# Molecular recognition of a Colwellia DUF1775 protein by a minibinder

The target is a DUF1775 domain-containing protein from Colwellia.

Target sequence: MRSILKTTLLTSSCLITAAAQAHVGIVAGPHFSNTTSIVELSIPHGCTDEVSGAEDTIRIVAKVPSSITSVHAIDAVFGQATAVEADQGYNEITWVKTAGTERDSDTQYYTVSFRGKLPDAIFSTVFIPVTQYCLNDNDQEISVSWDTETGNHDHGSSGTANPAPSLMVMPARAPGWNQYTTGADQHLHDMSIFDDAEIVWWNDEAYSSNSVTQALIEAEGKLTLSEIHDNASFWVKY

Starting binder sequence: LTESRKASLREAVKKATAREYGEDAADATDNMNWRFDADEAAEIIDVYAYIPGGDPYDPDQSYHYRFDYDIVMGLHAARHR

Computed backbone of the complex, before any changes:
Amino acid sequence: MRSILKTTLLTSSCLITAAAQAHVGIVAGPHFSNTTSIVELSIPHGCTDEVSGAEDTIRIVAKVPSSITSVHAIDAVFGQATAVEADQGYNEITWVKTAGTERDSDTQYYTVSFRGKLPDAIFSTVFIPVTQYCLNDNDQEISVSWDTETGNHDHGSSGTANPAPSLMVMPARAPGWNQYTTGADQHLHDMSIFDDAEIVWWNDEAYSSNSVTQALIEAEGKLTLSEIHDNASFWVKY
Amino acid sequence: LTESRKASLREAVKKATAREYGEDAADATDNMNWRFDADEAAEIIDVYAYIPGGDPYDPDQSYHYRFDYDIVMGLHAARHR
């Protein structure tokens, strides 16, 4: 009789086995305003060639916007970074695959990194366009450009074929309560930028990624906070 | 903890139990005994829903959830402003 309480639910495993990440992206934040950070780009697969199929990556080019300053390339396991080159509002970094390590097919996940100082522009989105190069079976260079900038108002709109990697610049934080404001054109549509917080509070609405805290929000009769409008003042507990 | 805060915490535990163990388990909490261990210095409140005559600290006899003390107190105060 006493051991019956927790006889449940072995089953709810929904298998999500396909491509957890099909897109070139930026690995893990938070990325803090006005700090020197290491920014890591993820390359989850190679290029798809219409004739020869999935091909391995041989070169990666990132365009780091000039709003990120003091940019230094970091050599990767993938290969060495070449010199940083300033070009029309970008600092361009190229990683070249180590000679003799080419693969016959697209089997590898790669990461490449750089160090830079993030802009003093909290809640801004920074896009870092990436061009990925592969070599097809005829020794022809093919590429994919991950350079489309997705609007903040398109929550999960999937019309973007090759979105540019992006990061959100986050404000400084202290343990406990922090008060933040959004500026005149800063509408926060995605509360997941606060998934590492205990709670976000605006007006009579609250958000938490913690399911127990979310249950408390609901038990108190509060609406779930899904967005923060421009010119708003709100609180976050870390 | 006031009786109003305890009522909110019981409802929160019921909702959390439903999510983790299902609705039958959550419904069972309506007939359980309750224990609230608040520790302001550690900033936690532990809440236990346990079978009548049972031990709240035995995980086979209870549902247990931990809440942030300051959030519990802040959320409740905001509701009643």

Every structure and outcome described here is a computed prediction rather than a laboratory measurement.

## 1. Position 5

The variant has glutamine in place of Arg5, a residue of the binder's first helix with no steady target contact. As a result of this substitution, predicted affinity increases, and the variant becomes the template, the design on which further changes are made.

Gln5 has no steady contact either, so any effect is probably indirect. Elsewhere, binder Glu20 and Asp60 gain backbone hydrogen bonds to target Leu9 and Ile4, respectively, and binder Tyr63 moves from target Leu5 to Ile4.

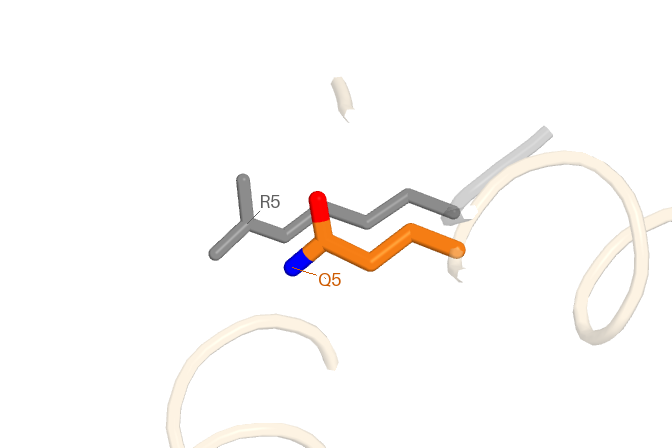
Glutamine (orange) replaces binder Arg5 (gray), with no target residue, otherwise shown in blue, near enough to draw. In every panel, a dashed line is a polar contact in that particular model; the text counts only contacts that most of the models share.

## 2. Position 75

Glutamine stands in place of Leu75, which projects from the binder's third helix against target Trp201, Leu216, Ile217 and Glu220. Once it is in the sequence, affinity is expected to be far lower, and the template is retained.

No reliable binding arrangement emerges. A polar amide probably cannot repay the cost of shedding water in this largely hydrophobic pocket.

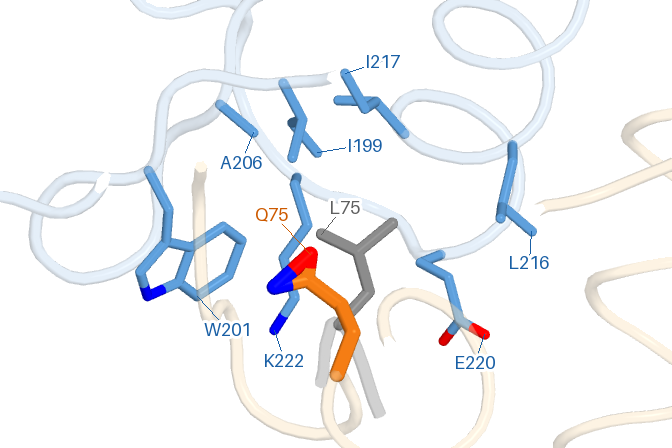
Glutamine in place of binder Leu75 is overlaid on the template's pose, near target Trp201, Leu216, Ile217 and Glu220.

## 3. Positions 20 and 76

This variant carries methionine in place of Glu20, whose backbone pairs with target Leu9, and lysine in place of His76, which grazes target Glu220. Scoring the pair suggests much poorer binding, and neither is kept.

The binder shifts. Its Met20 only brushes target Thr11, while Lys76 forms a salt bridge with target Glu220. Contacts lost with target Arg2, Lys6 and Ile217 may outweigh that bridge, though the two substitutions cannot be judged separately.

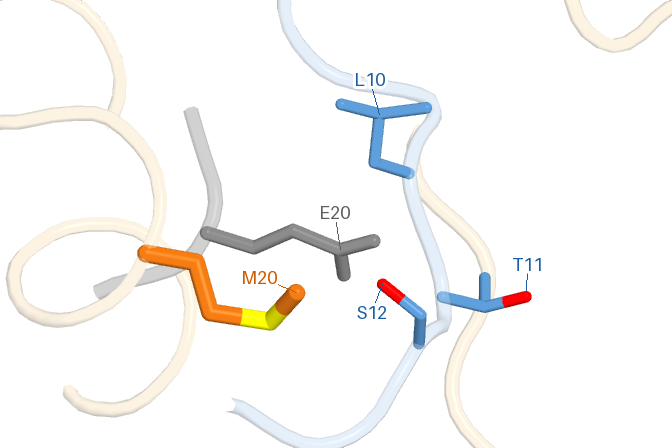
Methionine replaces binder Glu20 beside target Leu10, Thr11 and Ser12.

## 4. Position 60

Asparagine appears in place of Asp60, a binder loop residue whose backbone pairs with target Ile4. As a result, modelled affinity decreases sharply, and the template keeps aspartate.

The variant cannot be placed on the target with confidence. Asparagine could make the same backbone bond, so that contact does not explain the loss. The carboxylate may help shape the loop.

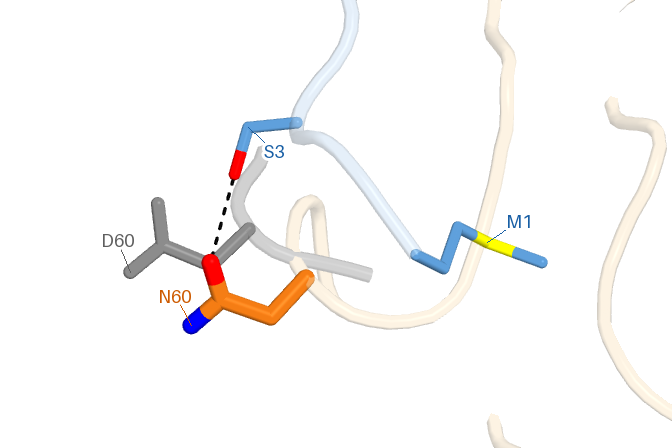
Asparagine replaces binder Asp60 near target Met1 and Ser3.

## 5. Positions 11 and 71

The binder receives aspartate in place of Glu11, which rests against target Ala219, and glutamate in place of Ile71, which meets target Ile199 and Thr213. Once both are present, predicted affinity is far lower, and the template stands.

The bound geometry is uncertain. Burying a charge at position 71, near the target's acidic Glu198, is a plausible cause, but shortening residue 11 may contribute.

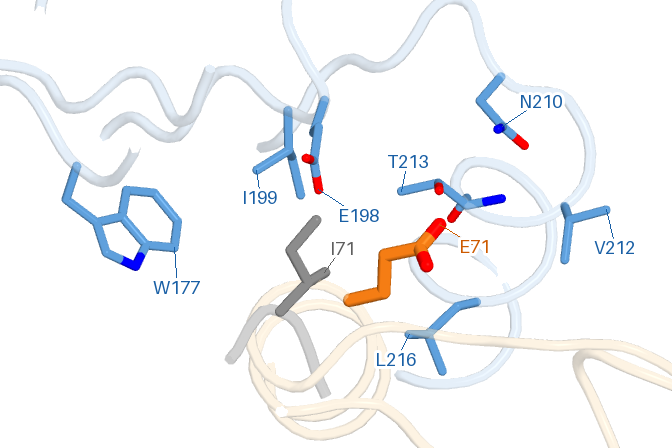
Glutamate in place of binder Ile71 is overlaid on the template's pose, among target Trp177, Glu198, Ile199 and Thr213.

## 6. Position 67

Isoleucine is introduced in place of Phe67, which reaches from the binder's third strand to target Val212 and Leu216. Scoring this substitution suggests much poorer binding, so phenylalanine stays.

Ile67 retains only the Val212 contact. The binder moves toward target Ser211 and Val212 and gives up contacts with Glu218, Ala219 and Glu220. The shorter, branched side chain seems unable to span a turn of the target helix as the ring does.

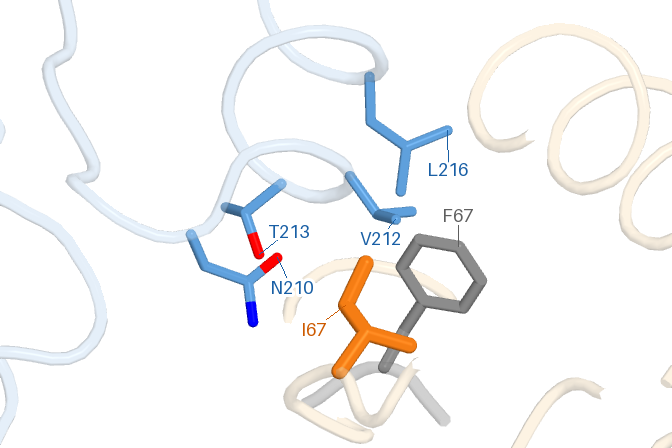
Isoleucine replaces binder Phe67 beside target Val212, Thr213 and Leu216.

## 7. Position 66

The variant has valine in place of Arg66, a strand residue in marginal contact with target Val212. As a result, computed affinity decreases greatly, and the substitution is dropped.

Binder Val66 lies against target Leu9, but the backbone hydrogen bonds to target Leu9 and Ile4 disappear. The new hydrophobic contact appears a poor exchange for that pairing.

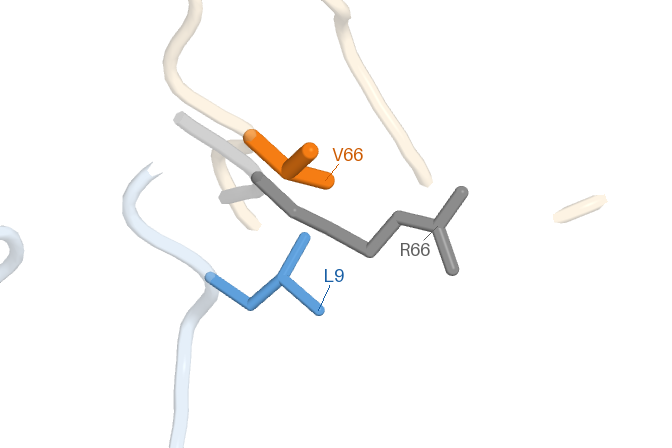
Valine replaces binder Arg66 next to target Leu9.

## 8. Positions 67 and 76

Methionine in place of Phe67 accompanies glutamine in place of His76. In the template, the phenyl ring covers target Val212 and Leu216, and the histidine skims target Glu220. Once the pair is in the sequence, affinity is expected to be lower, and neither is adopted.

Binder Met67 holds only target Val212, while Gln76 lightly touches target Leu216 and Glu220. The binder shifts much as it does with isoleucine, which points to the missing ring without isolating it.

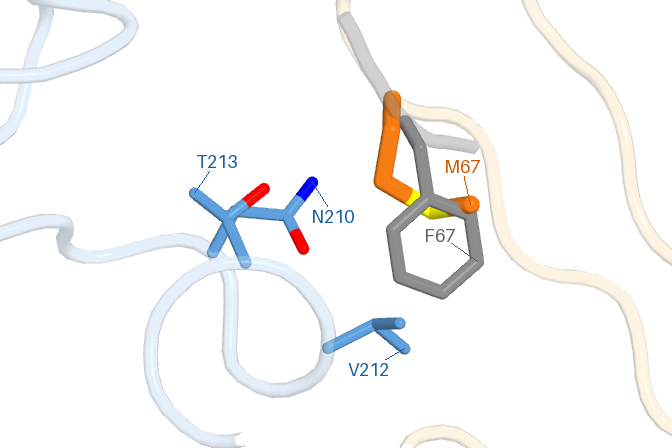
Methionine replaces binder Phe67 near target Asn210, Val212 and Thr213, with the template overlaid on the new pose.

## 9. Position 67 alone

Here methionine in place of Phe67, the partner of target Val212 and Leu216, is the only substitution. Scoring it suggests poorer binding, and the template is unchanged.

Met67 again misses target Leu216, and the repositioned binder loses contacts with target Lys6, Leu9 and Glu218. This substitution is therefore enough to cause a predicted loss. Methionine fares less badly than isoleucine, perhaps because its longer, flexible chain fills more of the ring's space.

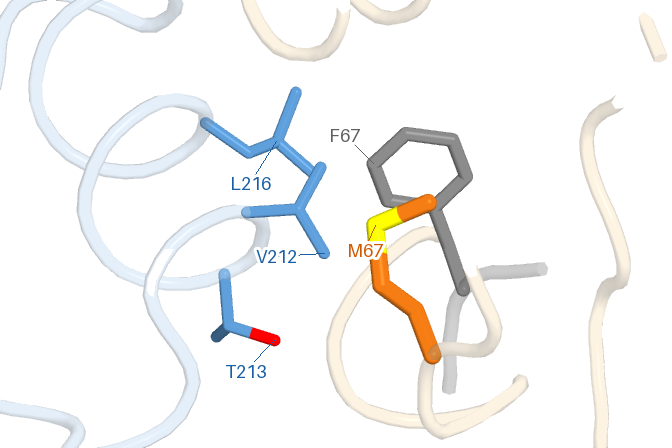
Methionine replaces binder Phe67 beside target Val212, Thr213 and Leu216.

## 10. Position 68

Proline stands in place of Asp68, a binder strand residue that forms a salt bridge with target Lys237 while lying near the like charge of target Glu198. As a result, predicted affinity decreases steeply, and aspartate remains.

No dependable structure of the complex results. Proline removes both the carboxylate and a backbone hydrogen bond donor, and it may distort the strand beside binder Phe67. These costs apparently exceed any relief from charge repulsion.

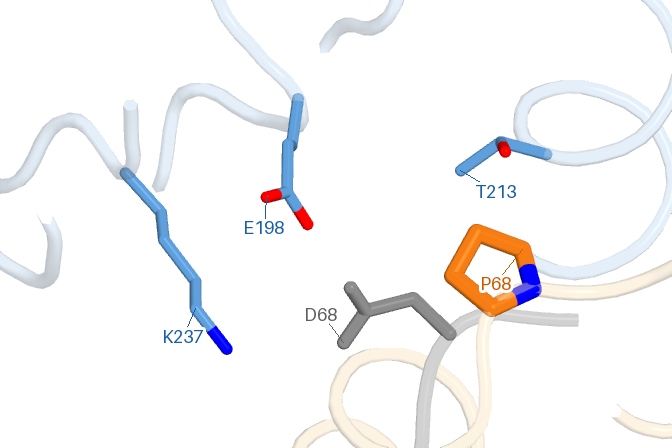
Proline replaces binder Asp68 near target Glu198, Thr213 and Lys237.

## 11. Position 43

The binder's second strand receives aspartate in place of Glu43, another salt bridge partner of target Lys237. Once it is in the sequence, modelled affinity is higher, and this variant becomes the template.

Asp43 makes the same salt bridge, so the contacts alone do not explain the gain. With one methylene fewer, it may sacrifice less freedom of motion on pairing.

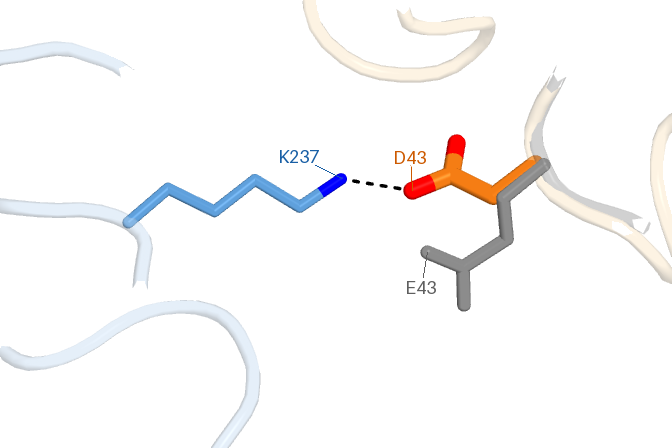
Aspartate replaces binder Glu43 opposite target Lys237.

## 12. Positions 12 and 20

This variant has glutamate in place of Ala12, which sits against target Ala215 and Leu216, and arginine in place of Glu20, the backbone partner of target Leu9. Scoring the combination suggests far poorer binding, and both are discarded.

The mode of binding is unresolved. A large, charged side chain probably fits badly where alanine lets two helices approach closely, although the charge reversal at position 20 could also be responsible.

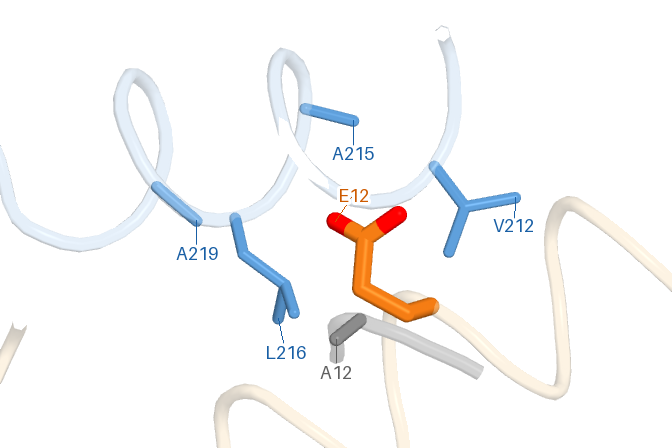
Glutamate replaces binder Ala12 facing target Val212, Ala215, Leu216 and Ala219.

## 13. Positions 19 and 65

Valine in place of Arg19 is combined with arginine in place of Tyr65. Binder Arg19 pairs with target Glu218 and hydrogen bonds to the backbone of target Ser211, while Tyr65 leans on target Val212. As a result of these substitutions, computed affinity decreases, and the template is retained.

Binder Val19 merely grazes target Leu9, whereas Arg65 preserves the contact with target Val212. Losing the polar bonds of Arg19 is a likely cost, even though binder Lys15 takes over the salt bridge, but neither substitution is tested alone.

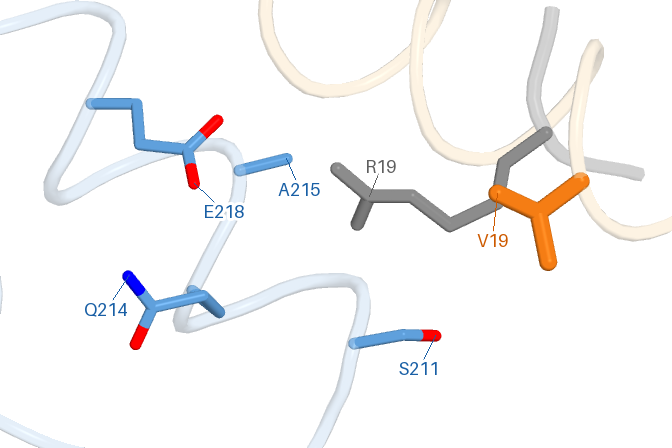
Valine replaces binder Arg19 near target Ser211, Gln214, Ala215 and Glu218.

## 14. Positions 15 and 74

The binder carries isoleucine in place of Lys15, which lies along target Glu218 and Ala219, and alanine in place of Gly74, which scarcely reaches target Trp201. Once both are in the sequence, affinity is predicted to be higher, and the variant becomes the template.

Ile15 keeps both contacts and adds target Ala215, and Ala74 sets its methyl group against target Trp201. Binder Ile71 and Leu75 also reach target Trp177 and Lys222, respectively, although Arg19 loses its hydrogen bond to target Ser211. Both substitutions plausibly extend nonpolar packing, and alanine may steady the third helix, but their shares are unknown.

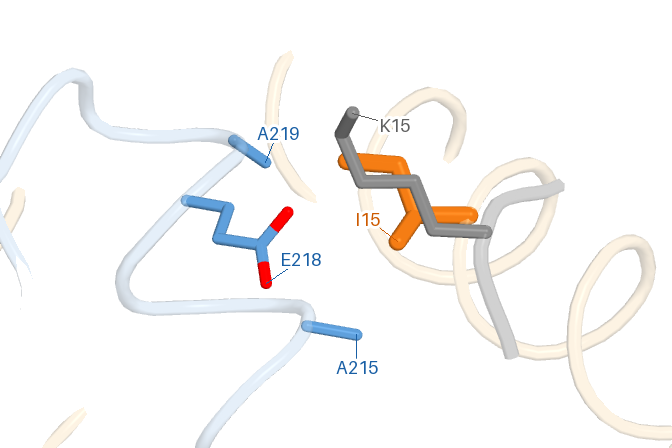
Isoleucine replaces binder Lys15 beside target Ala215, Glu218 and Ala219.

## 15. Positions 71 and 79

The variant has valine in place of Ile71 and methionine in place of Arg79. The isoleucine contacts target Trp177, Glu198, Ile199, Thr213 and Lys237, and the arginine bonds to target Glu220 and the backbone of Ala219. Scoring the pair suggests essentially unchanged binding, so the template stays.

Val71 keeps target Trp177 and Ile199, while Met79 trades polar bonds for packing along target Glu220, Gly221 and Lys222. Each substitution may be tolerated, or their effects may cancel.

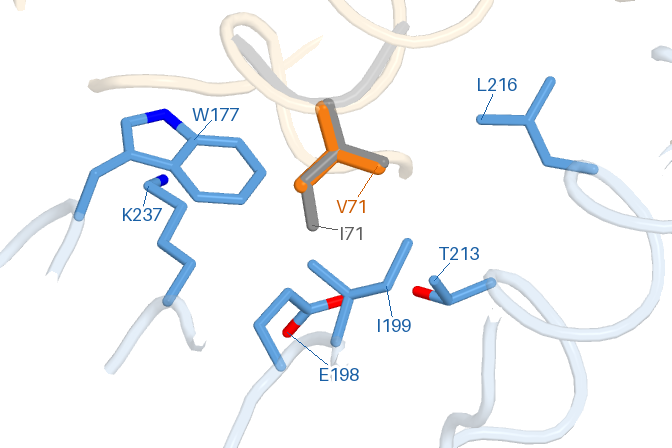
Valine replaces binder Ile71 among target Trp177, Glu198, Ile199 and Thr213.

## What the predictions favor

The best design is variant 14, which carries Gln5, Ile15, Asp43 and Ala74. Its interface is modelled with confidence, and its predicted binding is far better than that of the starting binder.

Final binder sequence: LTESQKASLREAVKIATAREYGEDAADATDNMNWRFDADEAADIIDVYAYIPGGDPYDPDQSYHYRFDYDIVMALHAARHR

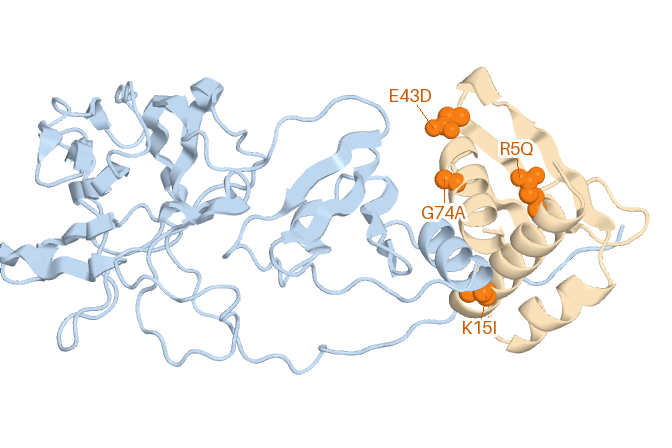
The final complex shows the target in pale blue and the binder in pale orange, with side chains that differ from the start as orange spheres.

The predictions favor a hydrophobic core against the target helix bearing Val212 and Leu216 and the neighboring Ile199 and Trp201. On the binder, this means phenylalanine at 67, leucine at 75 and a branched nonpolar residue at 71. Isoleucine at 15 and alanine at 74 help as a pair, and position 12 probably needs to stay small.

Around this core, they favor complementary charges: binder aspartates at 43 and 68 for target Lys237, and probably arginine at 19 for target Glu218. The salt bridge from binder Arg79 appears replaceable. Binder Gln5, Asp60 and Arg66 are also preferred, possibly because they support backbone pairing with the target's amino-terminal segment.

The predictions argue against polar or charged groups in the core, smaller substitutes for the ring at 67, proline at 68, and new local contacts that come at the expense of established ones.